Biochemist: The target is a pentatricopeptide repeat-containing protein from lamiids, possibly a single domain of it.

Target sequence: MNNIIFGVVVDGLCKAGVIDSCRPIALAIQLLRVMEKGSSCRPNAHSYNMVIDSLCKDRMVDSAMKFFDEMPKKGINRTVVTYSVLIHGLSTLSRWKEVKALWKEMIDCNIYPNVITFSTVIDAFCKEGLVDKARDVVNIMIQKNQDPNVLTYNALMDGYCLQGRVVEARKIFNSLPGRHCS

Starting minibinder: GKTKKEKMREKMKKLAKEEEKRIEELEKELEEAEKSGEVSEEEKEKIRRKLRIAYLLLLAYQAYNYGN

In silico complex, binder last:
Amino acid sequence: MNNIIFGVVVDGLCKAGVIDSCRPIALAIQLLRVMEKGSSCRPNAHSYNMVIDSLCKDRMVDSAMKFFDEMPKKGINRTVVTYSVLIHGLSTLSRWKEVKALWKEMIDCNIYPNVITFSTVIDAFCKEGLVDKARDVVNIMIQKNQDPNVLTYNALMDGYCLQGRVVEARKIFNSLPGRHCS
Amino acid sequence: GKTKKEKMREKMKKLAKEEEKRIEELEKELEEAEKSGEVSEEEKEKIRRKLRIAYLLLLAYQAYNYGN
Repeated sequence: MNNIIFGVVVDGLCKAGVIDSCRPIALAIQLLRVMEKGSSCRPNAHSYNMVIDSLCKDRMVDSAMKFFDEMPKKGINRTVVTYSVLIHGLSTLSRWKEVKALWKEMIDCNIYPNVITFSTVIDAFCKEGLVDKARDVVNIMIQKNQDPNVLTYNALMDGYCLQGRVVEARKIFNSLPGRHCS
Repeated sequence: GKTKKEKMREKMKKLAKEEEKRIEELEKELEEAEKSGEVSEEEKEKIRRKLRIAYLLLLAYQAYNYGN
């Protein structure tokens, strides 16, 4: 099931009174369990990643870890997105031993960092007000031949703008014309 | 001579090791601060922020060294 169908099913279930909660996390978990019972609509890595990401954003990382642990038991492979959202969530809670352990596990499973992993680091630096460190990570990313995406550039420009460094933000935007795709 | 790619890889490995050492030192400092009871929550949070920064840098440097 793709994300569009996931959203349509959740909306339909809410209208029919099957799912009463208005909280997105509770709805996502309920849908995940409904999908497990269905024969034509089974959860996949994308479904789990959505639940894990939502839980991490609500600072419920222990609950997110339970779904992470459940994935292999259900025959669902974890992805770079799975690890990236958990590493980010644990980082914001300063649970660094677990970050280190997840990082090691990801590499041991031959799941390697990608543009999403760099974007997570860049966004975190920008939110800490460390925009120059974020820029250094963008340069590292480019030197590895990984092109920054719109999310990466938006985070960097927002960081510069919040510091009143609008000229620097414009220079970055203008110096990379191949990055003008919206 | 080493290639530019090999020089960059060596630089990132060195930076990663420096951050690993810094993390180890900061973890000990935080553990001592938490045990002391004499260290303010504000001072503990400064150490936690330094840890966040160090771990973020480590992730970036290691990400350069893995994959394509």

Structural biologist: The structures and the effects on binding all come from computation, with no measurement behind them.

Biochemist: What does R52G do?

Structural biologist: R52, in the binder's second helix, lies against the target's W96 and forms a salt bridge with its E128. The mutant is expected to be a weaker binder. Glycine only grazes W96, although the binder's L56 now touches that ring. Losing the salt bridge and the long side chain probably explains it, and glycine also tends to loosen helices. The starting design remains our template.

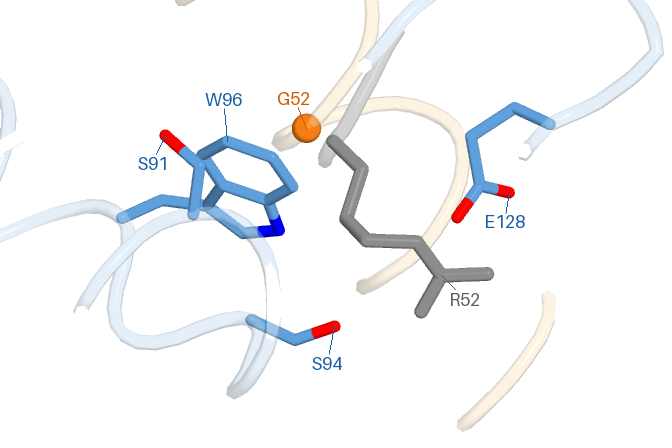
R52G near the target's W96 and E128, with the old side chain in gray, the new residue in orange and target residues in blue. Each close-up shows one of several predicted models, with close polar atoms joined by dashes; the discussion ignores those that don't recur across predictions.

Biochemist: And L58F, further along that helix?

Structural biologist: L58 has no consistent contact with the target. By the score, this mutant is superior, and it becomes the template. F58 rests against the target's K100 and K104, and the binder shifts so that its E20, in the first helix, forms salt bridges with both. Some contacts with the target's K133, V137 and I140 disappear. Lysine has a long hydrocarbon stem that can support an aromatic ring, which may account for the gain together with the new charge pairs.

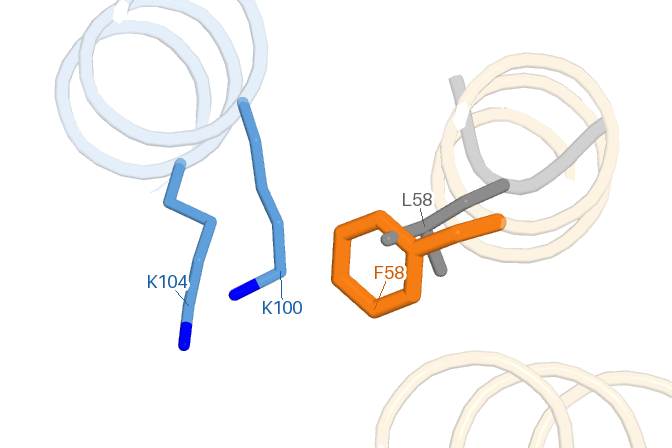
L58F with the target's K100 and K104.

Biochemist: What happens with Q62N?

Structural biologist: In the template, Q62 sits in the second helix against the target's I107. The mutant is about level by the score, so we keep glutamine. Asparagine touches the target's W103 instead. One amide seems to serve about as well as the other beside these hydrophobic residues.

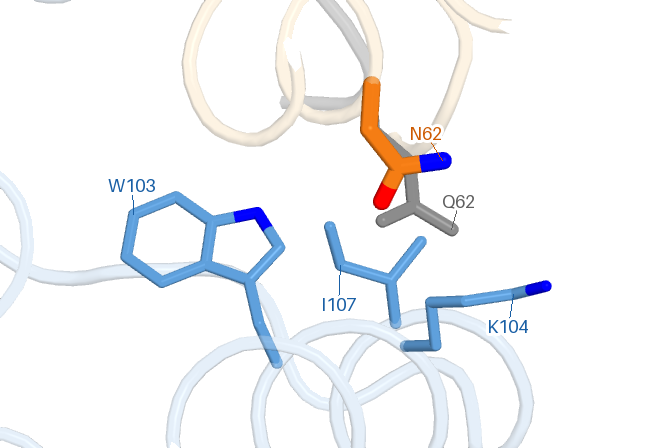
Q62N among the target's W103, K104 and I107.

Biochemist: How about Y55E together with N68E?

Structural biologist: The binder's Y55 lies across the target's W96, K97 and K100, while N68, at the tip of the binder's tail, just brushes the target's K144. We expect a much weaker binder, and the template stands. The prediction cannot place this mutant reliably, so there are no new contacts to describe. Losing the tyrosine ring could outweigh any attraction between glutamate and the lysines, but the two replacements cannot be separated.

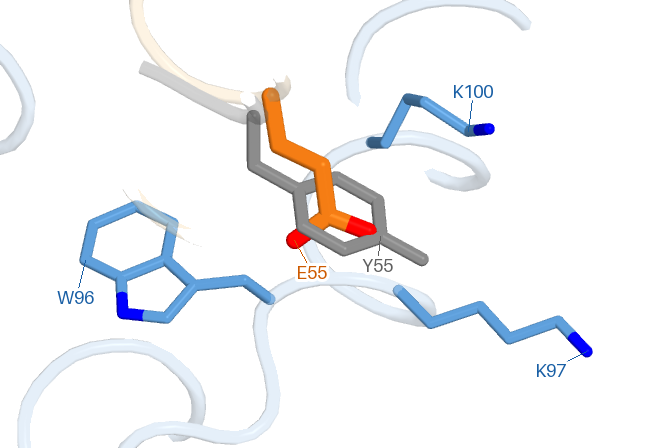
Y55E beside the target's W96, K97 and K100.

Biochemist: What about E20D with Q62L?

Structural biologist: The binder's E20 leans on the target's K100 and pairs with both K100 and K104, and its Q62 touches the target's I107. This mutant is expected to be a stronger binder, so both replacements enter the template. D20 keeps only the K100 salt bridge. L62 contacts the target's W103, K104 and I107, and the binder's L59 picks up the target's W96 and K100. Leucine plausibly suits that largely nonpolar surface, though this comparison alone cannot assign the credit.

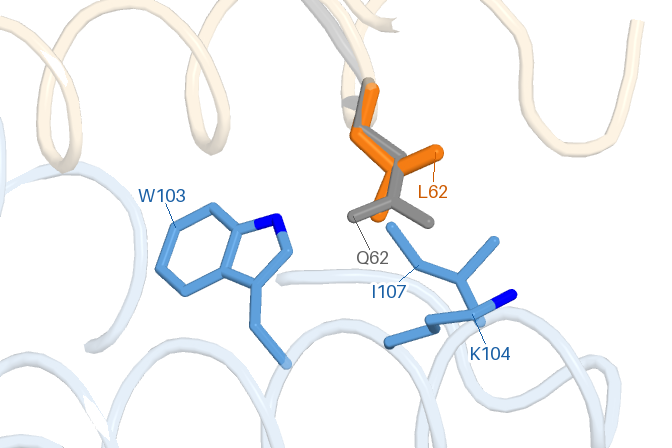
Q62L with the target's W103, K104 and I107.

Biochemist: Does L59I make a difference?

Structural biologist: L59, in the second helix, nestles among the target's W96, K100, W103 and V121, with a backbone hydrogen bond to W103. Isoleucine is superior by the score and is carried forward. It trades W96 for the target's V99 and keeps the other three neighbors, without the hydrogen bond. The binder's E27 gains a salt bridge to the target's K97 and its A60 reaches the target's F125, while its L62 leaves W103. The two side chains are the same size, so the different branching probably fits this hollow better.

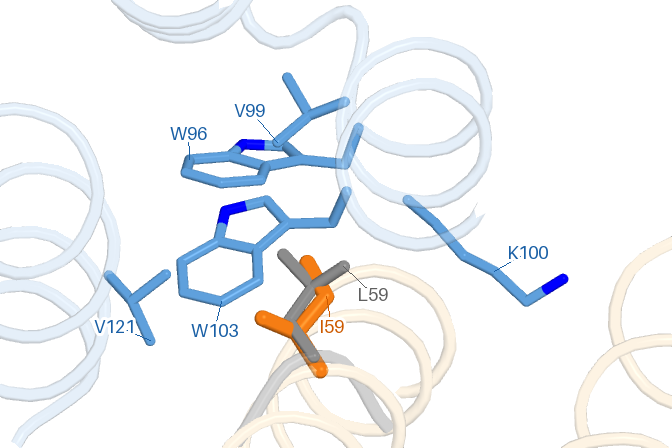
L59I amid the target's W96, V99, K100, W103 and V121.

Biochemist: What does L57K do?

Structural biologist: L57, on the same helix, contacts the target's F125 and K133. Predicted binding is essentially unchanged, and leucine stays. Lysine still touches F125 but not K133, and the binder's A60 loses F125. The stem of the lysine may be an adequate substitute for leucine here.

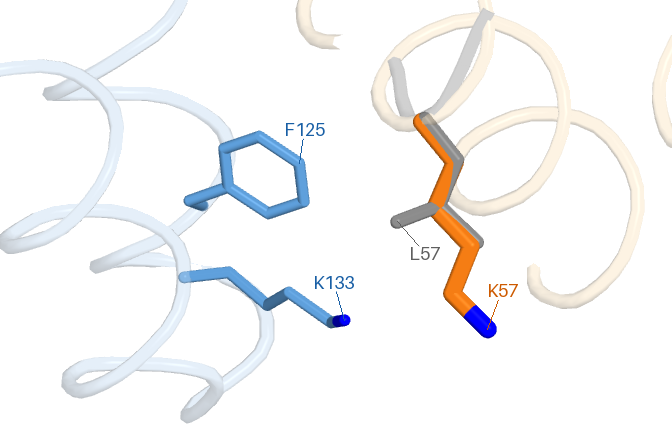
L57K next to the target's F125 and K133.

Biochemist: And N65E combined with Y66I?

Structural biologist: N65, at the end of the second helix, scarcely reaches the target's K144. Y66, in the loop beyond, contacts the target's I107, Y112, P113, F118 and K144, and its backbone hydrogen-bonds to K144. The mutant is far inferior by the score, so neither replacement is kept. E65 finds no lasting partner. I66 retains the hydrogen bond, but no longer packs against F118 or K144. Isoleucine may be too short to span this patch, although the glutamate could contribute too.

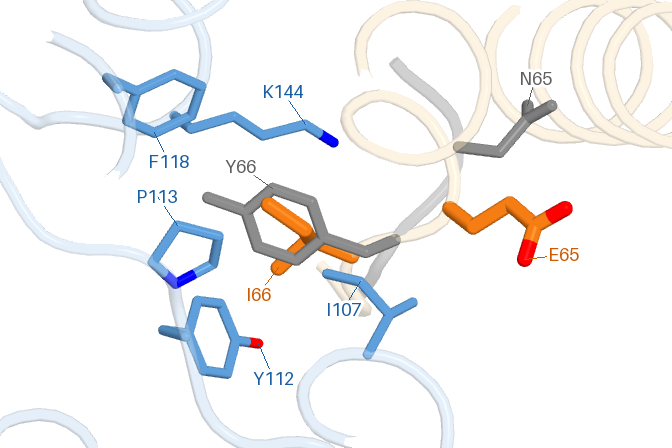
Y66I and N65E near the target's I107, Y112, P113, F118 and K144.

Biochemist: What comes of Y55W with L57W?

Structural biologist: The binder's Y55 covers the target's W96, K97 and K100, and its L57 touches the target's F125 and K133. A far weaker binder is expected, and the template is unchanged. W55 exchanges K97 for the target's V99, and W57 adds the target's V137. The binder shifts, gaining some contacts but losing those from its I23, E27 and I53 to the target's K100, K97 and E128, respectively. The bulky rings may push it out of a better seat, but either or both could be responsible.

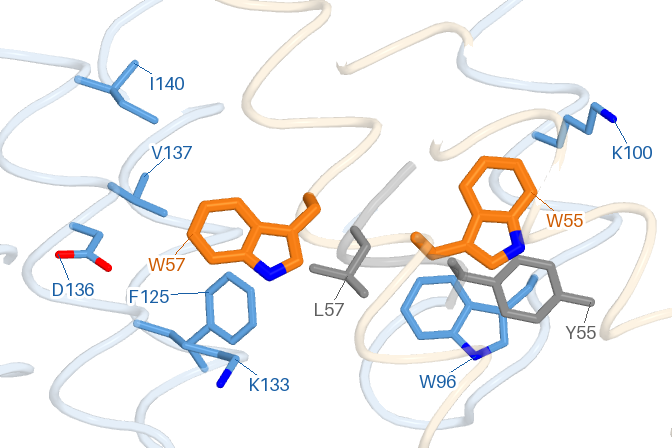
L57W and Y55W with target residues including W96, K100, F125, K133 and V137.

Biochemist: How does L56V fare?

Structural biologist: L56, in the middle of the second helix, is surrounded by the target's W96, V121, A124 and F125. By the score the mutant is greatly inferior, so we keep leucine. Valine touches the same residues, and the only loss is the salt bridge from the binder's E27 to the target's K97. The contacts hardly explain so large a drop. Valine may underfill the pocket, and it is less favorable in a helix.

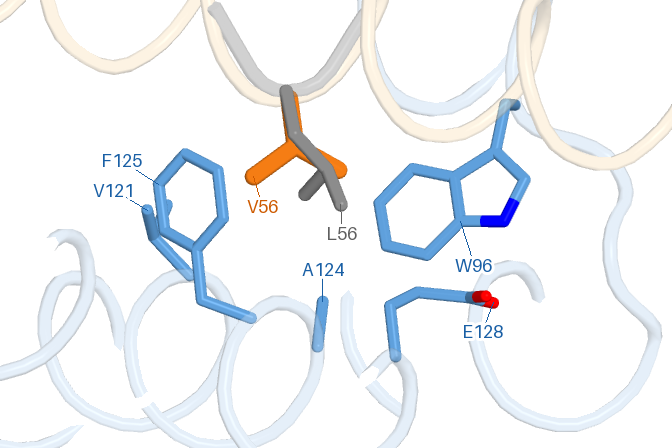
L56V among the target's W96, V121, A124 and F125.

Biochemist: What about L57Q?

Structural biologist: This again replaces the leucine lying against the target's F125 and K133. The mutant is expected to bind about as well as the template, which we retain. Glutamine gives up that packing and hydrogen-bonds to K133. The binder's A60 loses F125, and its L62 swaps the target's I107 for W103. Taken with the lysine result, this suggests that position 57 need not be hydrophobic.

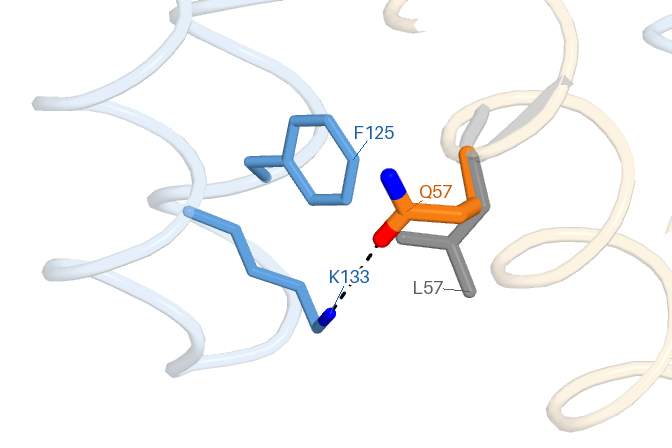
L57Q beside the target's F125 and K133.

Biochemist: And Y55R paired with A63Q?

Structural biologist: The binder's Y55 rests on the target's W96, K97 and K100, and its A63, later in the helix, sits against the target's W103 and F118. The mutant is expected to be a much weaker binder and is dropped. No trustworthy arrangement of the complex emerges. Arginine would bring positive charge near two lysines, and glutamine would crowd a polar group into an aromatic site. Either might be enough.

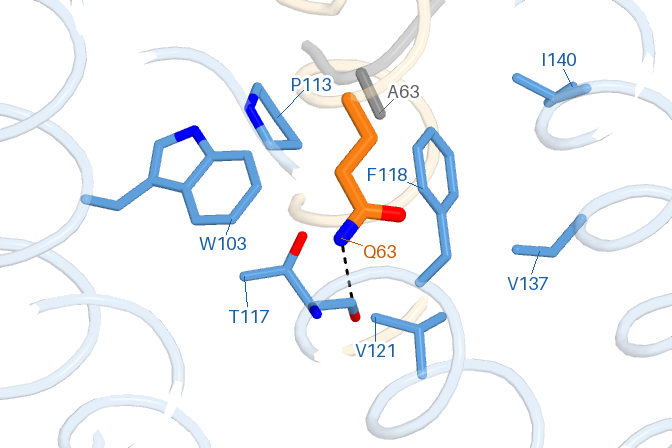
A63Q with surrounding target residues, including W103 and F118.

Biochemist: What does L62Q do?

Structural biologist: It restores the starting residue where the template's leucine contacts the target's K104 and I107. The result is inferior by the score, so L62 stays. Glutamine only skims the target's W103. The binder's I59 loses the target's V99 and V121, and the E27 bridge to the target's K97 goes too. This isolates a benefit of leucine in the present template, probably from nonpolar packing that also steadies its neighbors.

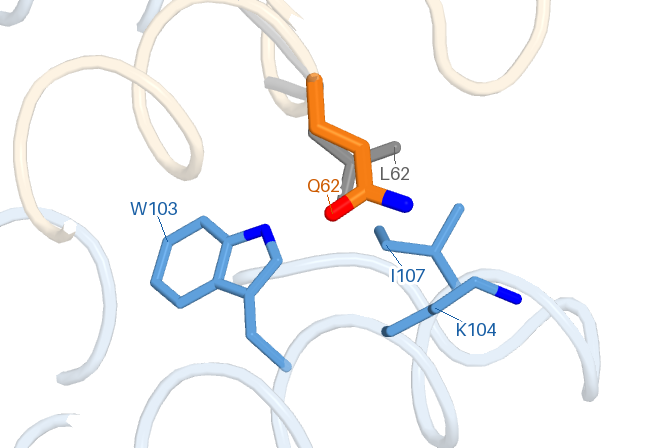
L62Q near the target's W103, K104 and I107.

Biochemist: How about Y64F?

Structural biologist: Y64, late in the second helix, lies on the target's I140, and its backbone hydrogen-bonds to the target's K144. The score shows no real difference, and tyrosine remains. Phenylalanine preserves both interactions, so the hydroxyl appears dispensable.

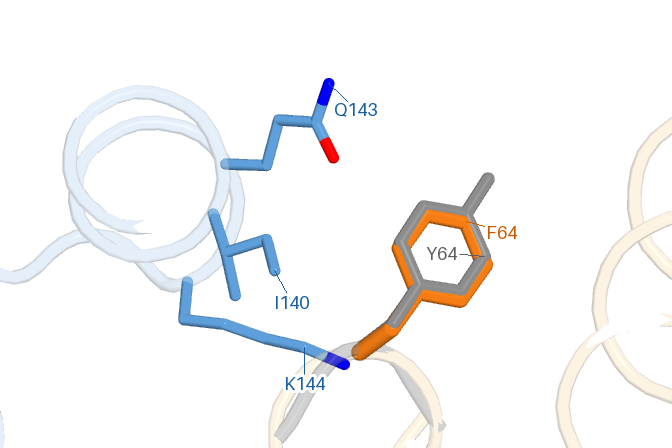
Y64F with the target's I140, Q143 and K144.

Biochemist: And Y66L?

Structural biologist: This loop tyrosine spans the target's I107, Y112, P113, F118 and K144, with a backbone hydrogen bond to the last. We expect a weaker binder and keep the template. Leucine retains all those contacts, and only the one between the binder's A60 and the target's F125 is lost, so the contacts explain little. A broad ring may cover the patch better than leucine or isoleucine can.

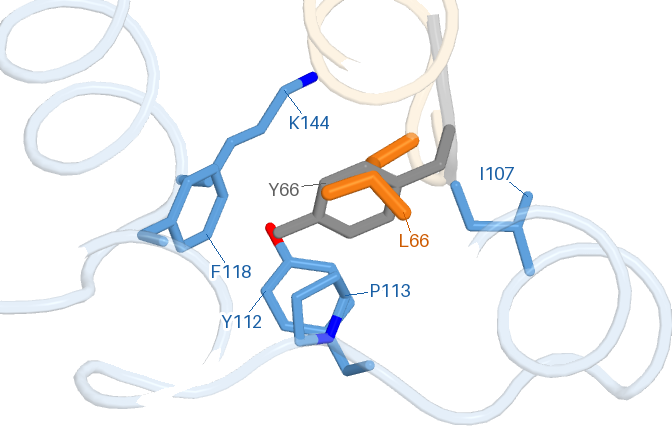
Y66L against the target's I107, Y112, P113, F118 and K144.

Biochemist: Which design is best overall?

Structural biologist: The template carrying E20D, L58F, L59I and Q62L. It is expected to be a far stronger binder than the starting design, and its interface is predicted with confidence.

Final sequence: GKTKKEKMREKMKKLAKEEDKRIEELEKELEEAEKSGEVSEEEKEKIRRKLRIAYLLFIAYLAYNYGN

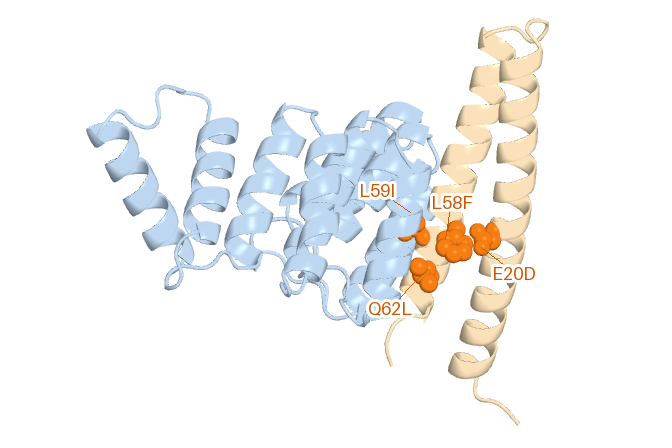
The whole final complex, with the target in pale blue, the binder in pale orange and side chains that differ from the start as orange spheres.

Biochemist: So what does this target want from a binder?

Structural biologist: The predictions favor a helix presenting well-fitted nonpolar side chains to the target's W96, W103, V121 and F125 and their neighbors. That means leucine at binder position 56, isoleucine at 59, leucine at 62, phenylalanine at 58 against the target's K100, and a loop tyrosine at 66. Around these, the binder's R52 pairs with the target's E128, and its acidic D20 and E27 meet the target's K100 and K97, though neither acid is varied alone. Position 57 tolerates lysine or glutamine, and 64 takes tyrosine or phenylalanine.

The predictions disfavor glycine at 52, valine at 56, an amide at 62 and smaller aliphatic residues at 66. Keeping Y55 and the small A63 looks prudent, with the caveat that every mutant changing either also carries a second replacement.